Scientist: This site on a bacterial thiamine pyrophosphate-binding protein is largely helical, with nonpolar side chains set among glycines, hydroxyls and exposed backbone. How does a minibinder cover the greasy parts while satisfying the polar ones?

The target is: MIQRSDLLRAVREATSSEIVVSVMSAVKGWDRLPEHFFWCTAMGYGSSVGLGLALAQPDRKVIVLDGDGSLLMNLGSLVTIAGVAPPNLIHVVLENGLYELPGAVELPGEGRFSLSAFARAAGWTRVWQARELGEFESRLAAALNEPGPVFLSAEVAPGSGEGLPKMTLVGMTRELTRALEPE

The 63-residue starting binder is: DKKSEEKFKKLLKESANDGELEAVIIIAVKFNPRLVKVPVDFLKKHGPFSKRVYYFVILLLNR

Colleague: It uses mainly its first two helices. The structures and outcomes here are all computed predictions, not experimental measurements. Each step is compared with the template, the best design so far.

Scientist: What happens with S4T, E20N, F31Y and L35I together?

Colleague: Binder S4 hydrogen-bonds to target L55's backbone, and E20 to target T80. F31 nestles among target F38, L53, T173, L176 and T177, while L35 grazes target L55 and A56. The combination is strongly disfavored by the calculation. No reliable pose emerges, and no single substitution can be blamed.

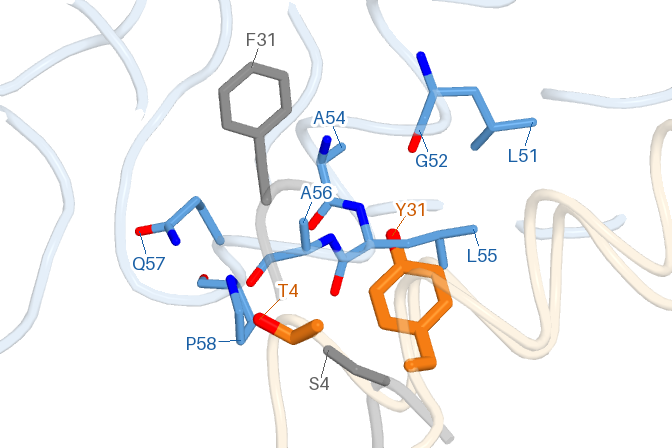
F31Y and S4T, overlaid on the earlier pose near target L55, A56, Q57 and P58, with old side chains gray, new ones orange and target residues blue. Here and below, any dashes link polar atoms that lie close in one sampled model; the text goes by what most predictions agree on, which may be fewer bonds.

Scientist: And L35Y alone?

Colleague: That leucine, in the third helix, only skims target L55 and A56. The modelled interaction gets weaker. The binder's placement becomes uncertain, perhaps because the ring needs more room than this edge offers.

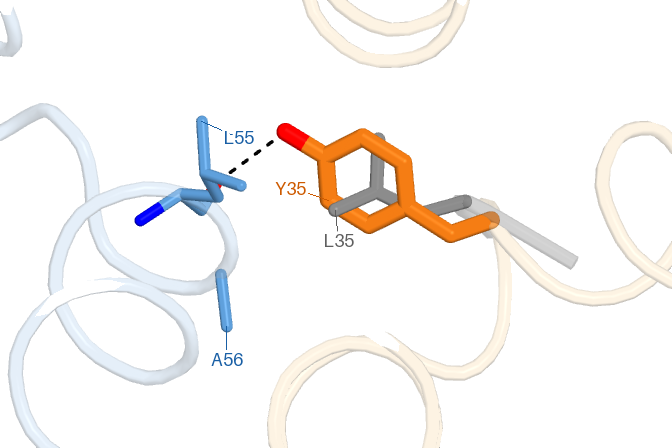
L35Y beside target L55 and A56.

Scientist: What about L11M, in the first helix?

Colleague: L11 rests against target V84. The modelled interaction gets stronger, so M11 enters the template. Methionine keeps that contact, and its flexibility may improve the fit. Binder D1 also loses its contact with target P58 and its proximity to the like-charged D59, so the cause is unclear.

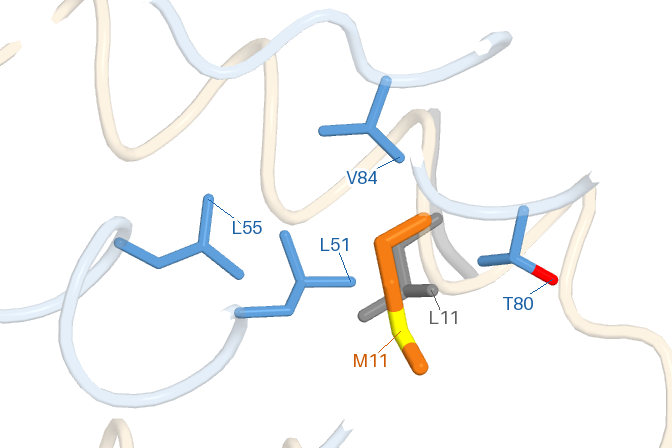
L11M among target L51, L55, T80 and V84.

Scientist: How does P39A fare?

Colleague: P39, in the third helix, has no lasting contact with the target. The calculation strongly disfavors the substitution. Alanine makes no steady contact either, though binder M11 replaces F8 against target L55. Proline may help arrange the binder's helices, but the contacts alone don't explain the loss.

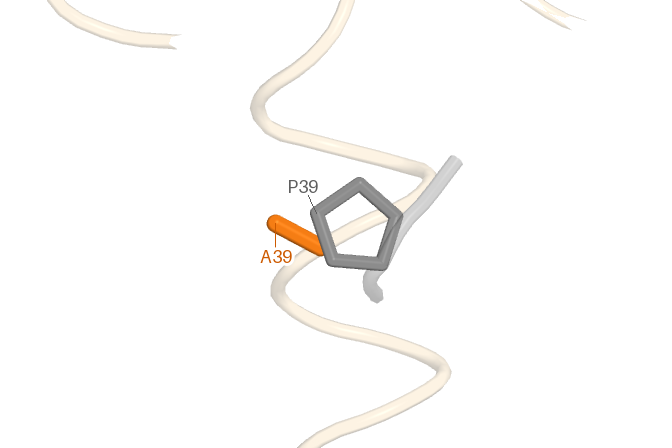
P39A, with no target residue near enough to draw.

Scientist: Suppose E20D shortens the acid in the second helix?

Colleague: Glutamate lies against target S77 and T80 and hydrogen-bonds to the latter. With aspartate, the modelled interaction gets much weaker. It bonds to target S48 and N74 instead, and binder K10 loses its packing against target G83. The charge is unchanged, so reach probably matters.

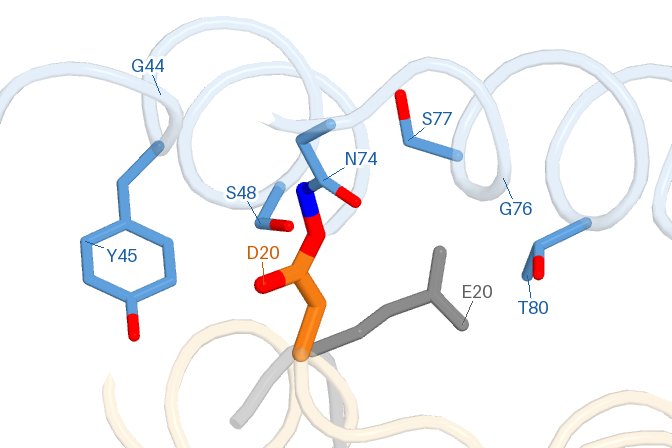
E20D near target S48, N74, S77 and T80.

Scientist: What does E14F do?

Colleague: E14, in the first helix, brushes target T80, G83 and V84. Phenylalanine is disfavored by the calculation. It does lie against G83, but a rigid ring may fit this surface awkwardly.

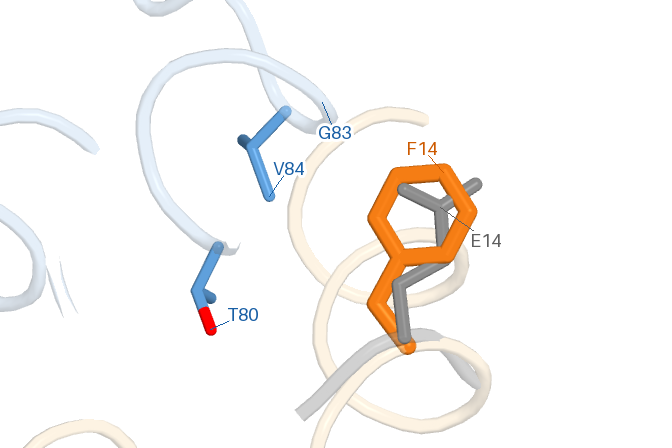
E14F facing target T80, G83 and V84.

Scientist: And E14L?

Colleague: It replaces the same loosely touching glutamate. The modelled interaction gets stronger, and L14 is carried forward. Leucine also covers target G83. Glycine leaves the helix backbone exposed, and a moderate aliphatic side chain may settle there more comfortably than an acid or a ring.

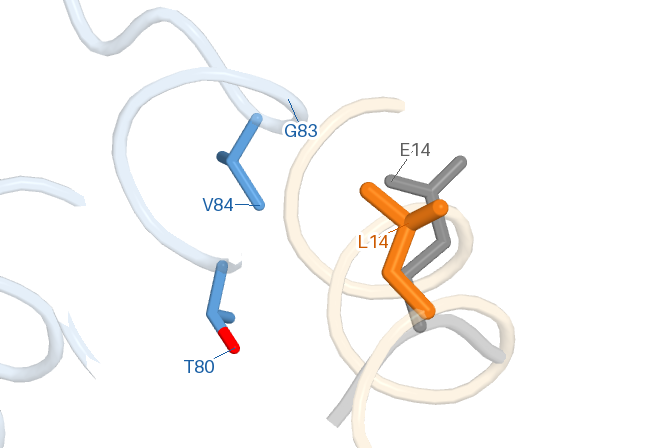
E14L facing target T80, G83 and V84.

Scientist: What about F31L?

Colleague: In this template, F31 ends the second helix against target L53, T173, L176 and T177, with its backbone bonded to target Q57. Leucine is heavily disfavored by the calculation. There is no dependable pose, which suggests that the ring's breadth is needed to span those residues.

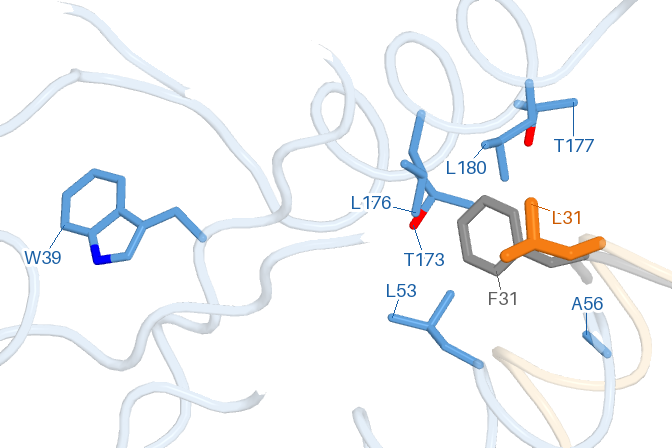
F31L among target L53, T173, L176 and T177.

Scientist: Back at binder position 35, how does L35W compare?

Colleague: Leucine still makes only glancing contact with target L55 and A56. The modelled interaction gets far weaker. Tryptophan presses against both, and some contacts form elsewhere, but binder S4 loses its hydrogen bond, while K10 and A28 lose their packing against target G83 and G52, respectively. The bulk seems to shift the binder.

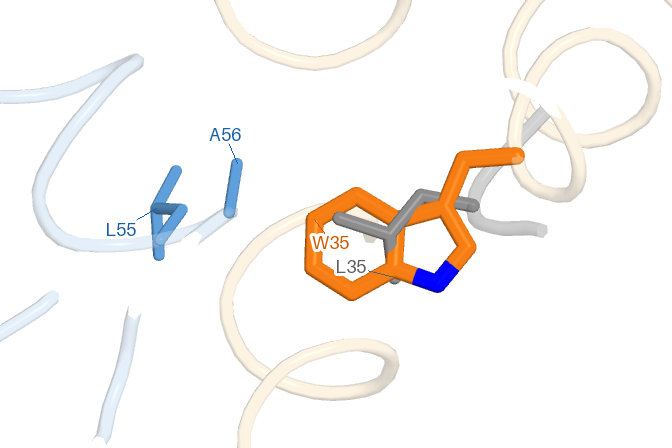
W35 from the L35W substitution, beside target L55 and A56.

Scientist: V24T keeps the shape but adds a hydroxyl. What follows?

Colleague: V24, midway along the second helix, sits against target S48 and L51. The calculation disfavors threonine. It keeps the L51 contact and bonds to the S48 backbone, but that probably fails to repay the cost of taking a hydroxyl out of water.

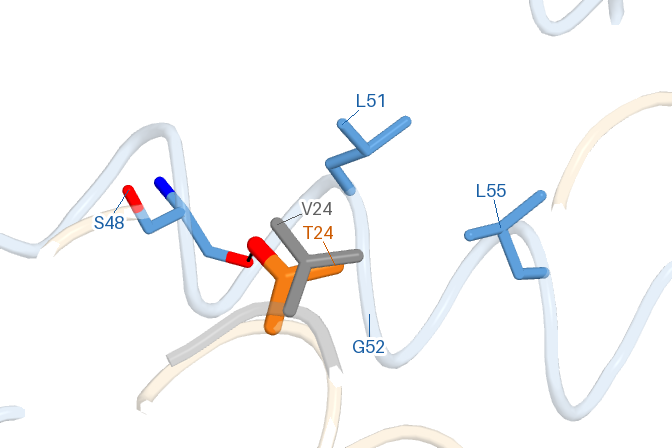
V24T near target S48, L51, G52 and L55.

Scientist: And trimming the first helix with L14A?

Colleague: L14 covers target G83. The modelled interaction gets weaker. Alanine has no persistent contact, supporting the idea that this position needs enough length to reach the target.

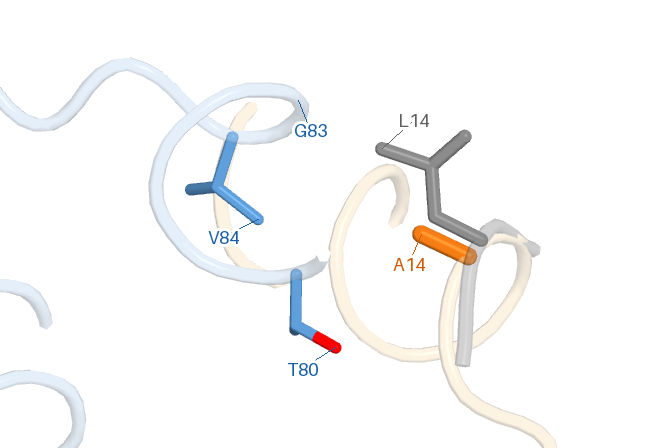
L14A opposite target T80, G83 and V84.

Scientist: What comes of K7R?

Colleague: K7, also in the first helix, lies along target V84 and P87 and bonds to the backbone of V84 and A85. The modelled interaction is essentially unchanged, so the template keeps lysine. Arginine retains the packing without those bonds. New contacts from binder S4 to target P58 and binder I27 to target F38 may compensate.

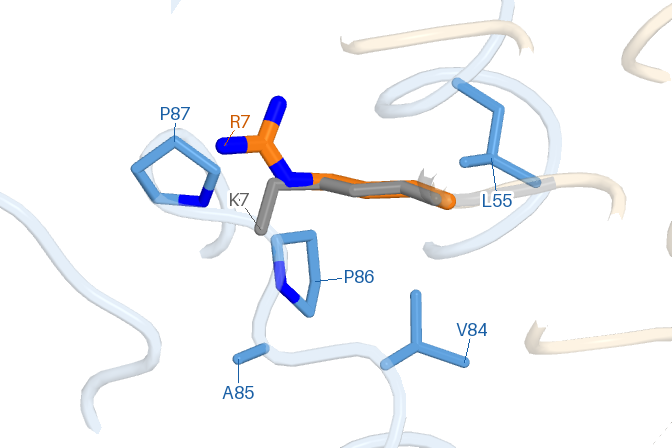
K7R beside target V84, A85, P86 and P87.

Scientist: What if K7R comes with A16Q, A23M and V40L?

Colleague: K7 has the contacts just described, and A23, in the second helix, touches target Y45. Neither binder A16, in a loop, nor V40, in the third helix, steadily meets the target. The set is favored by the calculation, and all four join the template. M23 spans target Y45, S48 and V49, R7 behaves as before, and Q16 and L40 stay out of contact. Methionine's wider coverage is a plausible reason, but no variant isolates it.

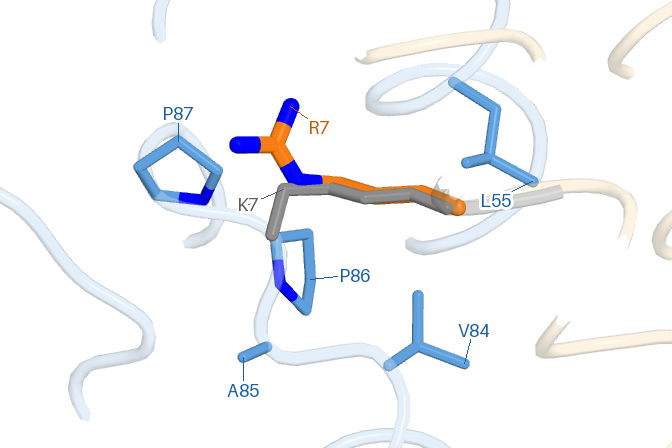
K7R, one of this step's substitutions, near target V84, A85, P86 and P87.

Scientist: How about K10L, G19L, A28R and L35Y together?

Colleague: Binder K10 bonds to target G83's backbone, G19 skims target Y45, A28 sits on target G52, and L35 brushes target L55 and A56. The modelled interaction gets much weaker. No trustworthy pose remains. Arginine may crowd G52, and L35Y is disfavored alone on an earlier template, but the effects can't be separated.

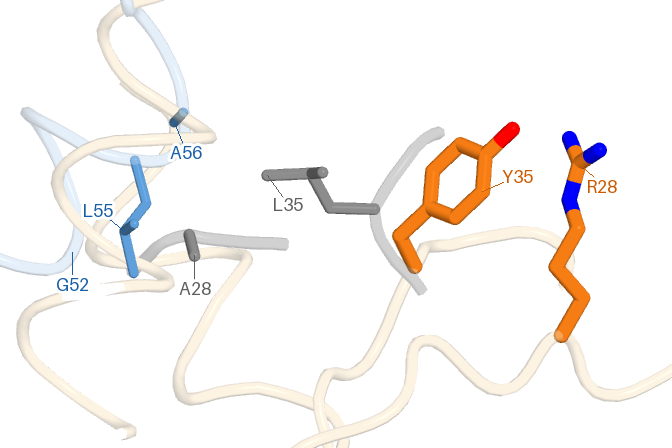
A28R and L35Y, overlaid on the earlier pose near target G52, L55 and A56.

Scientist: And E20D on the present template?

Colleague: E20 still touches and hydrogen-bonds to target T80. Aspartate is disfavored by the calculation. It again switches to target S48 and N74, which apparently cannot make up for T80.

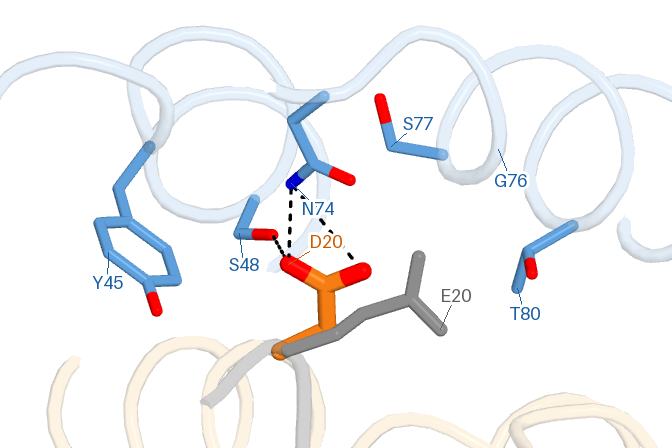
E20D near target S48, N74, S77 and T80.

Scientist: Which design comes out best overall?

Colleague: The one carrying K7R, L11M, E14L, A16Q, A23M and V40L. Its modelled interaction is far stronger than the starting design's, and its interface is predicted with confidence.

Its sequence is: DKKSEERFKKMLKLSQNDGELEMVIIIAVKFNPRLVKVPLDFLKKHGPFSKRVYYFVILLLNR

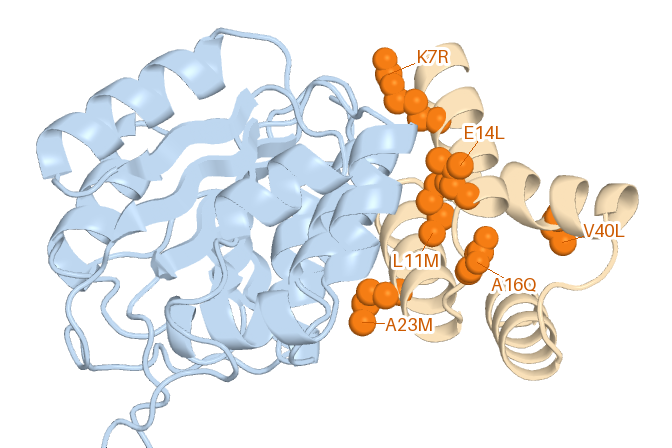
The final complex, with the target pale blue, the binder pale orange and the substituted side chains as orange spheres.

Scientist: So what does this target want from a binder?

Colleague: The predictions favor a nonpolar face on the second helix: M23 over target Y45, S48 and V49, V24 against target L51, I27 against target F38, V49, G52 and L53, small A28 on target G52, and aromatic F31 bridging to target T173, L176 and T177. Binder position 20 does best with glutamate, long enough to bond to target T80.

On the first helix, they favor methionine at 11 against target V84 and leucine at 14 over target G83, while position 7 accepts lysine or arginine. Binder F8 covers target L55, and binder S4, K10 and N32 bond to the target's backbone, though none of these is varied alone.

They argue against rings at binder positions 14 and 35, a hydroxyl at 24, shorter side chains at 14, 20 and 31, and swapping P39 for alanine. An added contact or hydrogen bond is not enough by itself to strengthen the modelled interaction.